# Recognition of a Nocardia GAF and ANTAR domain protein by a minibinder

The target is a GAF and ANTAR domain-containing protein from Nocardia.

Target sequence: MSKEYIVLEQLVRPLSQITADLVRDAAPVNTLPRINELCTRLLSGDAAAIVVRDPHGIERVLPMTDDRPDLIRLLETYAGNGPWTASTASLDVVEVDRIDDERWPELGRDLAATGCRWVCAAPMVLGTEAVGSLVLFSEQDLALDPAQRTVVQTLADLVTLSLCQESDRARAELLALRALSTFDDRVRYEHAVGMVAGRLGIDAGRAATLLRAHADARDLSVAAISREVTSGTFDWSELDRPA

Starting minibinder: SARELLERKFEKVKEEIEEAAEEEEEDGDDDGGVTAAALLAFLQSDGFEAIIDIMLEIVEEEEEEEEEEEE

Predicted structure:
Amino acid sequence: MSKEYIVLEQLVRPLSQITADLVRDAAPVNTLPRINELCTRLLSGDAAAIVVRDPHGIERVLPMTDDRPDLIRLLETYAGNGPWTASTASLDVVEVDRIDDERWPELGRDLAATGCRWVCAAPMVLGTEAVGSLVLFSEQDLALDPAQRTVVQTLADLVTLSLCQESDRARAELLALRALSTFDDRVRYEHAVGMVAGRLGIDAGRAATLLRAHADARDLSVAAISREVTSGTFDWSELDRPA
Amino acid sequence: SARELLERKFEKVKEEIEEAAEEEEEDGDDDGGVTAAALLAFLQSDGFEAIIDIMLEIVEEEEEEEEEEEE
């Protein structure tokens, strides 16, 4: 088989699979990683991410299996105030290709700490509003030409279609919240704090402090300790003598 | 040619989308019909054409890099 056909198949297969997934109403967890992969391949990027606005208008990063933690922290650091926010506000592709961009004076340094030198965001447009953005990072200097800007916008449109197959903003936001994995852990944490406060006869603030200190002493997450407390597997004697 | 192979592959994808759209119209709940219509519009869009053009450019660039390495 010629090398031409092998390379072509590697580029075409993700696009074919994305369209098949969308036709069959496959879950976004299966489709979105393929769109992200295609985005990096077509535009010579190194990582892609999807930022969604929750029902309260707060930007949150959709978790993906192959996420880079440093890039996730960067996205969260600039939530509400970064290139992805500017992209949703302007309904246009926003590109940062300079270390000294005046719009975000510290971004170039923060980006370089991840090994990246370039970032862009394309809006996920539903009707006349953006429900989030597709973000692409590169460890190389890039500058998108008009065709490439059309491509990144088109891929953002496919992300939007995957998240909102009925073209309903409320549904797209609901599906995005299901992917944001933290809601159940937050409710469980708040419940665990209440149980600690009630058992020890202390206020919720002190209970939360004790719970966090206990999690740190055991080198476990607060979520893990909260699950022990709410499930009845927690050893209450450990809070009588904190480490 | 590479372009002809791409065109043939995506004609099959277009047929699959058209079949899905017909099934959704029978259901009376047309939420899925919006998705199929959006996908057909995508396959006819400037964005799809740009994706195809970039794919072909990548193939050509890899052929040129291979020739330069041999020299």
């Amino acid at each position: 088989m010629s090398k031409e056909y092998i390379v072509l198949e590697q580029l075409v297969r993700p696009l074919s699979q994305i369209t098949a997934d969308l036709v069959r109403d496959a879950a976004p967890v299966n489709t979105l990683p393929r769109i992200n992969e295609l985005c990096t391949r077509l535009l010579s990027g190194d990582a892609a991410a999807i930022v969604v606005r929750d029902p309260h208008g707060i930007e949150r990063v959709l978790p993906m299996t192959d996420d880079r933690p440093d890039l996730i922290r960067l996205l969260e650091t600039y939530a509400g105030n970064g290139p992805w926010t500017a992209s949703t506000a302007s309904l246009d592709v926003v590109e940062v290709d300079r270390i000294d961009d005046e719009r975000w004076p510290e971004l170039g340094r923060d980006l370089a700490a991840t090994g990246c030198r370039w970032v862009c965001a394309a809006p996920m447009v539903l009707g006349t509003e953006a429900v989030g953005s597709l973000v692409l990072f590169s460890e190389q200097d890039l500058a998108l030409d008009p065709a490439q800007r059309t491509v990144v916008q088109t891929l953002a449109d496919l992300v939007t279609l995957s998240l909102c197959q009925e073209s309903d903003r409320a549904r797209a936001e609901l599906l995005a919240l299901r992917a944001l994995s933290t809601f159940d852990d937050r409710v469980r944490y708040e419940h665990a704090v209440g149980m600690v406060a009630g058992r020890l006869g202390i206020d919720a603030g002190r209970a939360a402090t004790l719970l966090r200190a206990h999690a740190d002493a055991r080198d476990l997450s607060v979520a893990a300790i909260s699950r022990e407390v709410t499930s009845g597997t927690f050893d209450w004697s450990e809070l009588d003598r904190p480490a | 040619s590479a372009r002809e192979l791409l065109e043939r592959k995506f004609e099959k994808v277009k047929e699959e989308i058209e079949e899905a759209a017909e099934e959704e119209e029978e259901d009376g709940d047309d939420d899925g019909g919006v998705t199929a219509a959006a996908l057909l519009a995508f396959l006819q869009s400037d964005g799809f054409e740009a994706i195809i053009d970039i794919m072909l450019e990548i193939v050509e660039e890899e052929e040129e890099e291979e020739e330069e390495e041999e020299e």

All structures and effects on binding described here come from computation, not from experiment.

## The hydrophobic face

The first step combines E49→R and I51→L in binder helix 3, and predicted affinity is much lower. Position 49 makes no lasting contact with either side chain. At 51, leucine keeps the target's L42 but trades V151 for L155, while binder A38 and L39 lose the target's L161 and binder F42 loses L15. The core seems to loosen, though neither edit can be singled out.

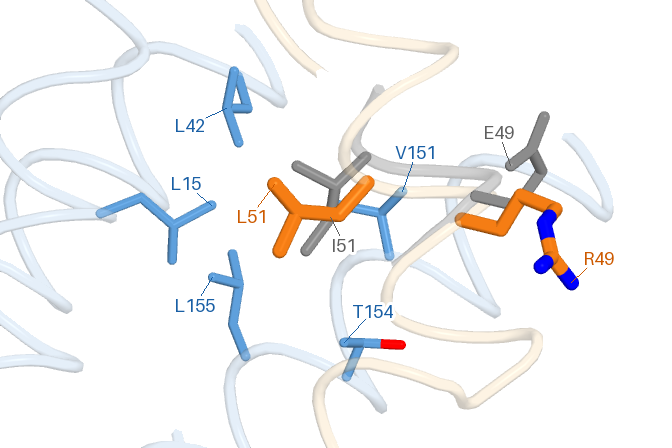
I51→L and E49→R with target L15, L42, V151 and L155; old side chains are gray, new ones orange and target residues blue. The close-ups each come from a single predicted structure, whose polar contacts are dashed; the text goes by what most predictions agree on, which may be fewer bonds.

With L39→M and A50→R, the design is predicted to bind far worse. In helix 2, methionine retains the target's L22 and V23 but exchanges L161 for T19. In helix 3, arginine rests against the target's A147 and T150, which alanine only grazes. Either the lost leucine contact or a bulky charge beside the core could be responsible.

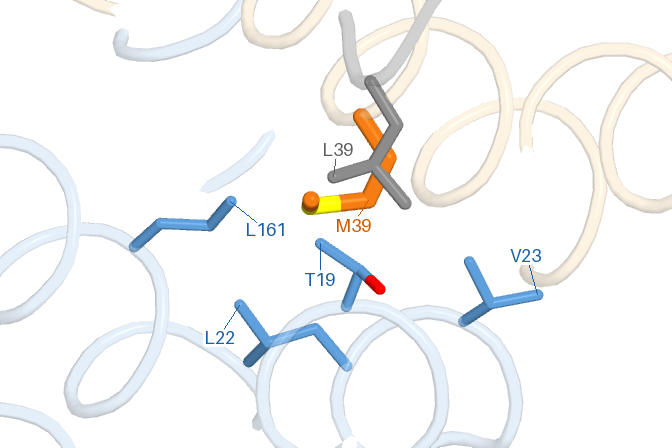
L39→M with target T19, L22, V23 and L161.

V13→I, in helix 1, is computed to be unfavorable. Valine lies against the target's T19, whereas isoleucine meets S16 instead. The extra carbon may fit poorly between these small polar side chains. The starting design remains the template, the best design so far, on which each step builds.

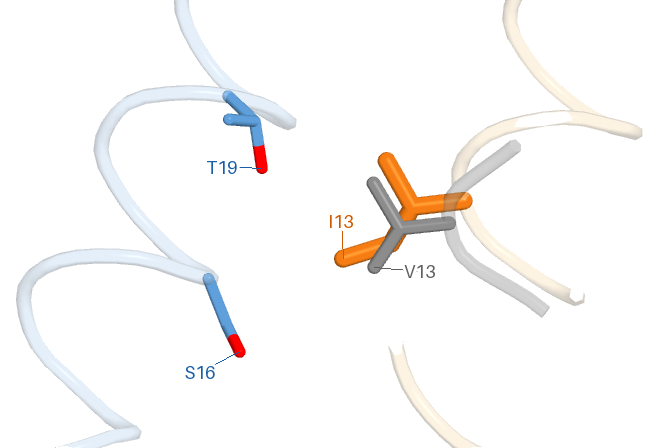
V13→I with target S16 and T19.

## The flanks of helices 2 and 3

The next step pairs T35→R with V59→A, giving what is expected to be a stronger binder. The pose shifts. Arginine leaves threonine's partner, target L161, to reach D25 and form a salt bridge with E166, while alanine keeps valine's contacts with target E4, V7 and L8. Binder A2 gains a backbone hydrogen bond to the target's Y5, and binder V34 meets R169 and A172. Charge pairing and a closer fit are both plausible causes. Both edits enter the template.

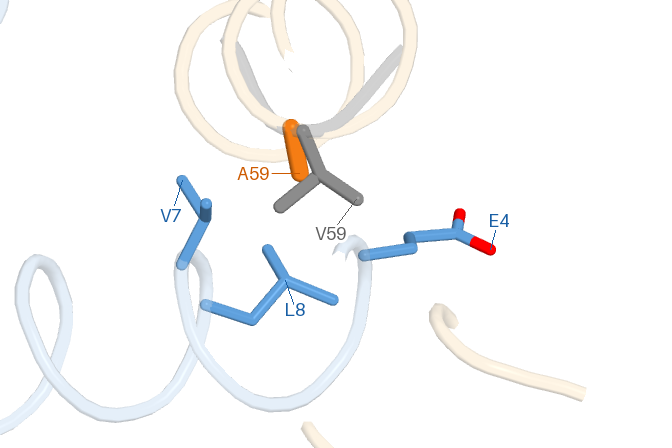
V59→A with target E4, V7 and L8, the old binder laid onto the new pose.

Made alone, I51→L is predicted to be neutral. Leucine moves from the target's L42 and V151 to T154 and L155, apparently swapping one hydrophobic fit for another. This casts suspicion on E49→R, or the pairing, in the first step, although the template has since changed. Isoleucine stays.

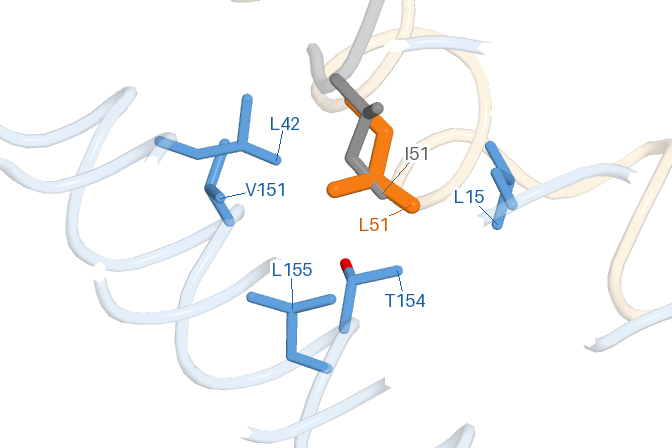
I51→L with target L42, V151, T154 and L155.

Enlarging two helix 2 residues, V34→L and L39→W, yields a design expected to be a weaker binder. Leucine moves from the target's R169 and A172 to E173 and L177. Tryptophan keeps L22 and L161, drops V23 and adds I18, T19 and L158. Elsewhere, binder A41 loses target L180, and the salt bridge that binder E62 makes with target R41 in this template breaks. The added bulk may displace the binder, so a side chain that touches more need not help.

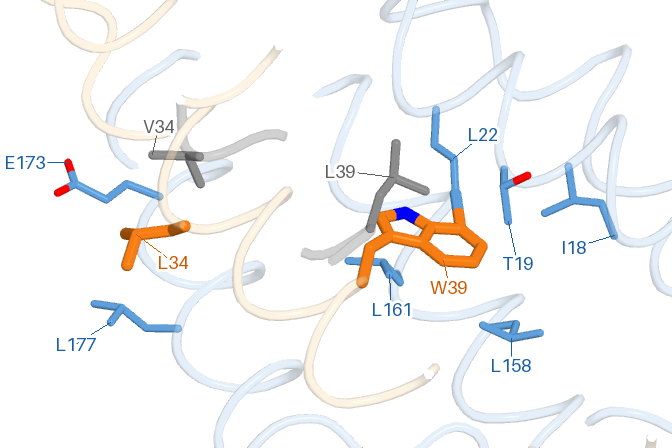
L39→W and V34→L with target I18, T19, L22, L158, L161, E173 and L177.

A59→Y leaves predicted affinity about the same. Tyrosine keeps the target's V7 and L8, adds Y5 and hydrogen-bonds to the backbone of E4, but binder A2 loses its hydrogen bond to Y5. These changes may cancel. The position evidently has room for a ring, and the template keeps alanine.

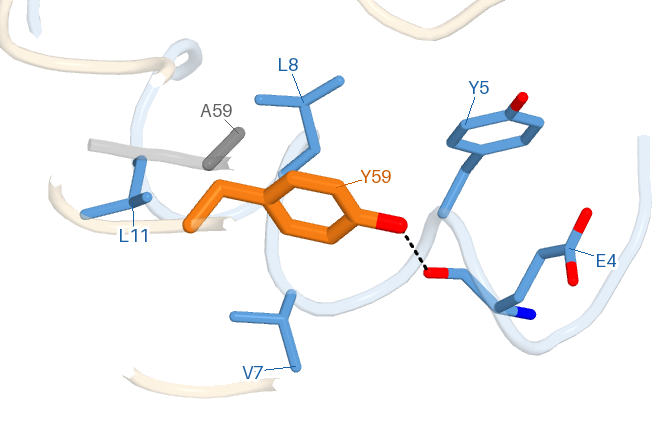
A59→Y with target E4, Y5, V7 and L8.

## The rim and the margins of the core

Near the end of helix 3, E62→Q is predicted to bind about as well as the template. Glutamine still touches the target's V7 and adds K3, but gives up the salt bridge to R41. Exposed ion pairs compete with water, which may explain why this one is dispensable.

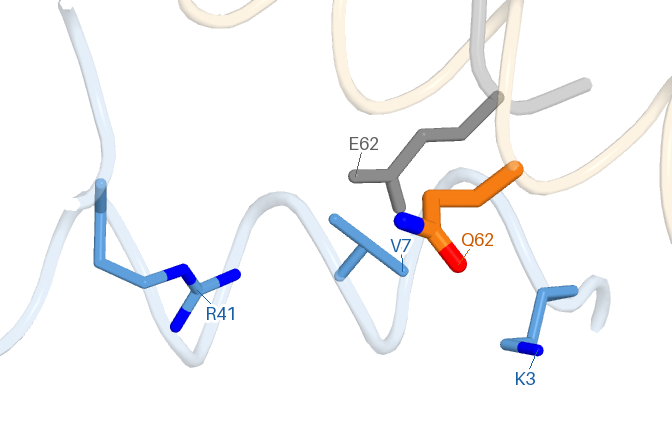
E62→Q with target K3, V7 and R41.

R35→F is also computed to make little difference. Contact with the target's D25 and the salt bridge to E166 give way to packing against L22, L161 and Q165. Position 35 seems to sit between acidic and hydrophobic patches and can use either. Arginine is retained.

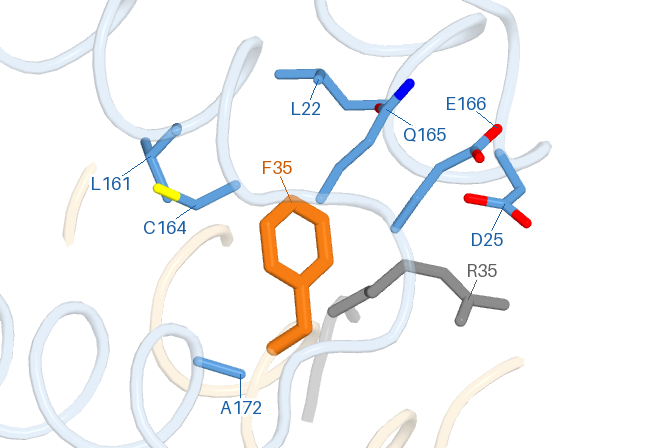
R35→F with target L22, D25, L161, Q165 and E166.

In helix 2, A41→S is predicted to be neutral. Alanine touches the target's L180, while the more polar serine finds no regular partner. That small contact probably contributes little, and the template is unchanged.

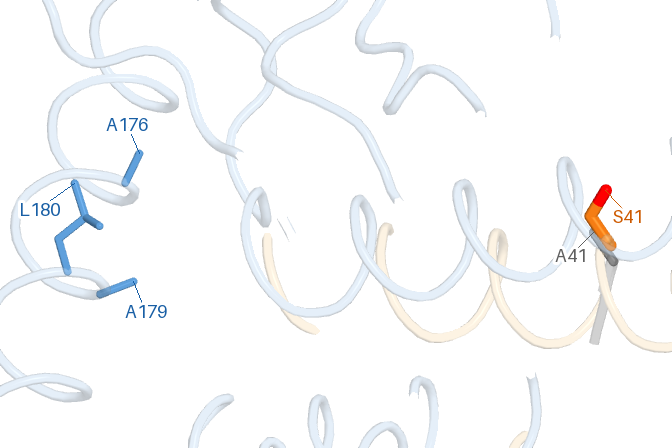
A41→S with target A176, A179 and L180.

When I51→L is joined by E62→R, predicted affinity is lower. Leucine leaves the target's L42 and contacts V151, T154 and L155. Arginine keeps V7 but loses the salt bridge to target R41. Since I51→L alone is neutral on this template, the arginine or the combination is implicated. Glutamine is tolerated at 62, so repulsion from the target's R41 or K3 is a likelier reason than the missing bridge.

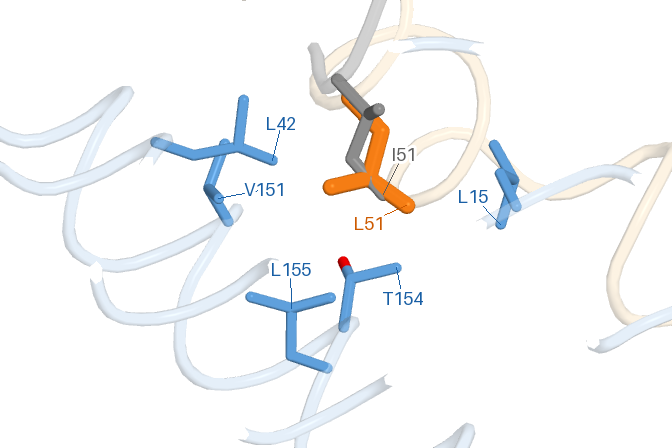
I51→L with target L42, V151, T154 and L155.

E24→A, in helix 1, is predicted to be beneficial. Glutamate only brushes the target's V23 and alanine has no persistent contact, so local packing does not explain the gain. Elsewhere, binder F42 reaches the target's F183, binder V34 moves from R169 and A172 to A176, and binder E62 loses its salt bridge. Removing a charge from a very acidic binder may help, as may alanine's preference for helices. The edit joins the template.

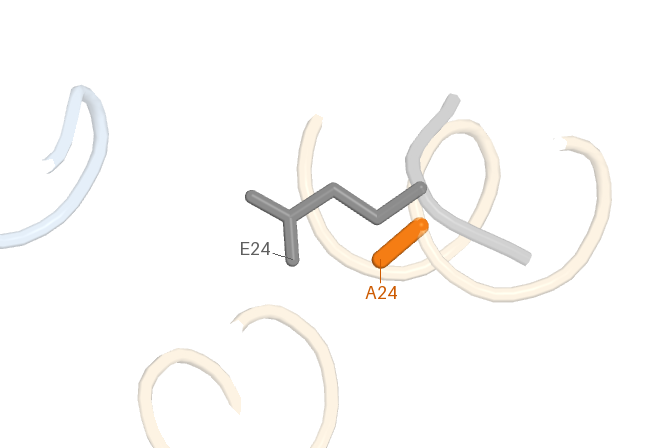
E24→A, with the old binder laid onto the new pose and no target residue near enough to draw.

The pair I17→F and E62→K is predicted to bind worse. In helix 1, phenylalanine keeps the target's V23 and adds T19. Lysine touches V7 just as glutamate does, and binder R35 loses the salt bridge it now makes with target D25. A positive charge at 62 again accompanies a decline, but the ring at 17 could equally be the cause.

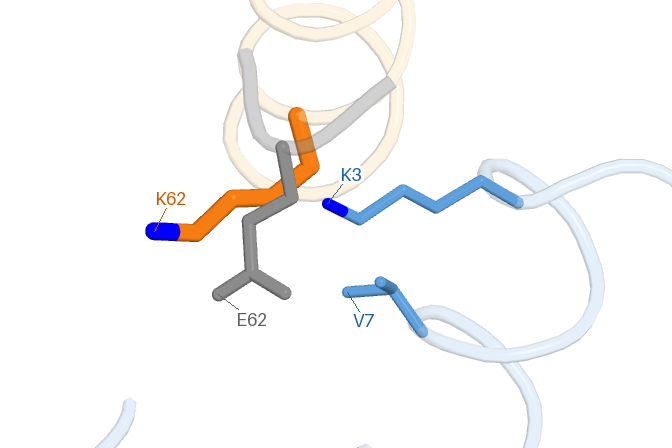
E62→K with target K3 and V7.

## Side chains across the three helices

I51→R is predicted to be strongly deleterious. Isoleucine nestles against the target's L42 and V151, whereas with arginine no reliable pose emerges, leaving its contacts unknown. A site that accepts isoleucine or leucine probably cannot make up for the cost of burying a charge.

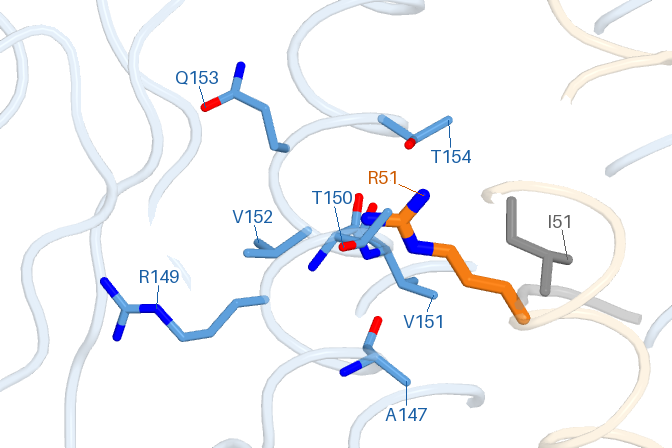
I51→R laid onto the template's pose, with target A147, T150, V151 and T154.

For V34→R, predicted affinity is essentially unchanged. Valine's packing against the target's A176 and L177 is replaced by a glancing contact with Q165, and binder F42 loses F183. Unlike position 51, this site seems peripheral enough for a charge to escape toward water. Valine stays.

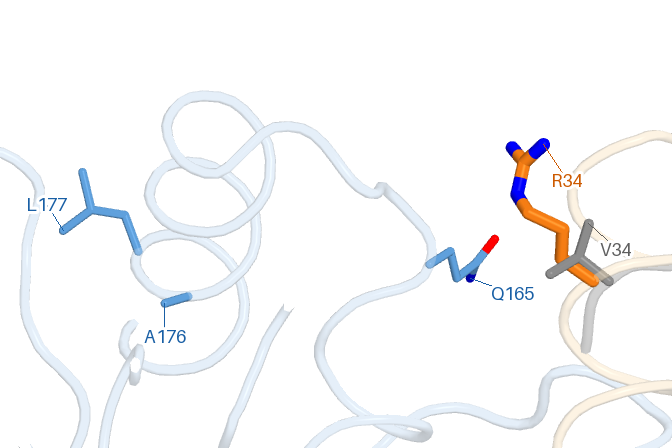
V34→R with target Q165, A176 and L177.

In helix 1, K9→F is computed to be neither favorable nor unfavorable. Both side chains lie against the target's V12, and the ring also reaches S16. Lysine's hydrocarbon stem may already supply the useful packing, and it is kept.

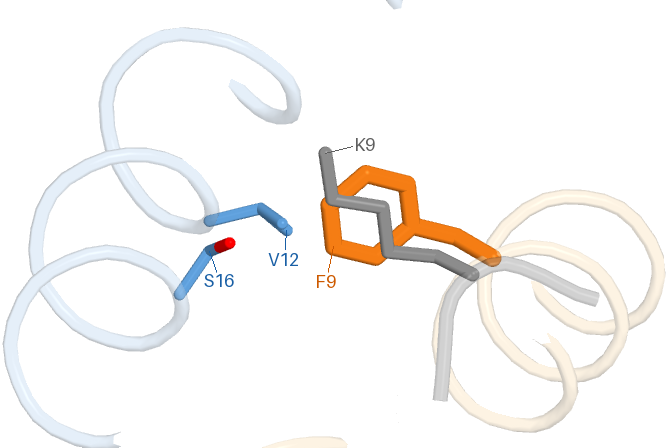
K9→F with target V12 and S16.

E62→A is predicted to bind much as the template does. Alanine preserves the contact with the target's V7 and adds K3. Like glutamine, it suggests that position 62 needs no negative charge, and the edit is not carried forward.

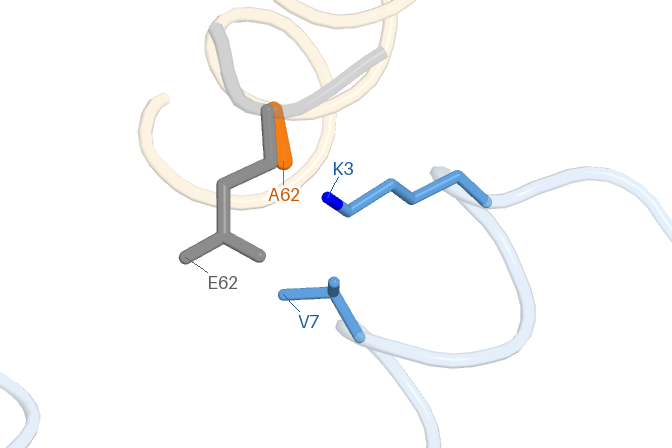
E62→A with target K3 and V7.

## The assembled interface

The best design carries E24→A, T35→R and V59→A. It has a confidently modelled interface and is expected to be a stronger binder than the starting design.

Final minibinder: SARELLERKFEKVKEEIEEAAEEAEEDGDDDGGVRAAALLAFLQSDGFEAIIDIMLEIAEEEEEEEEEEEE

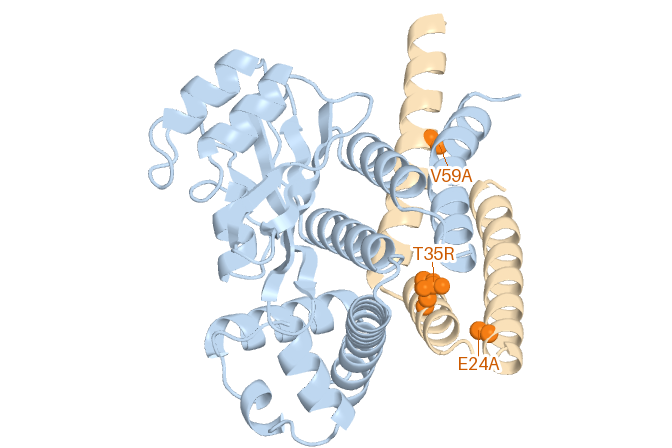
The final complex, with the target pale blue, the binder pale orange and the side chains that differ from the start as orange spheres.

The predictions favor a broad hydrophobic face built from moderately sized side chains. Binder I51 covers the target's L42 and V151 and calls for an aliphatic residue, isoleucine or leucine. Binder L39 meets target L22, V23 and L161, and neither replacement helps, though each comes with a second edit. Valine is preferred to isoleucine at 13. Binder F10, F42, F48, I54, M55 and I58 complete the face over target L11, V12, L15, L42, V151, L158 and F183, but their importance is inferred from contacts alone.

At the edges, the predictions favor alanine over glutamate at 24, and arginine at 35, beside target D25, together with alanine at 59. Phenylalanine at 35 or tyrosine at 59 does about as well, and binder positions 9, 34 and 41 tolerate the single changes tried. Position 62 accepts acidic or uncharged residues. The predictions argue most clearly against arginine at 51 and, less certainly because the edits are paired, against positive charge at 49, 50 or 62 and extra bulk at 17 or 39.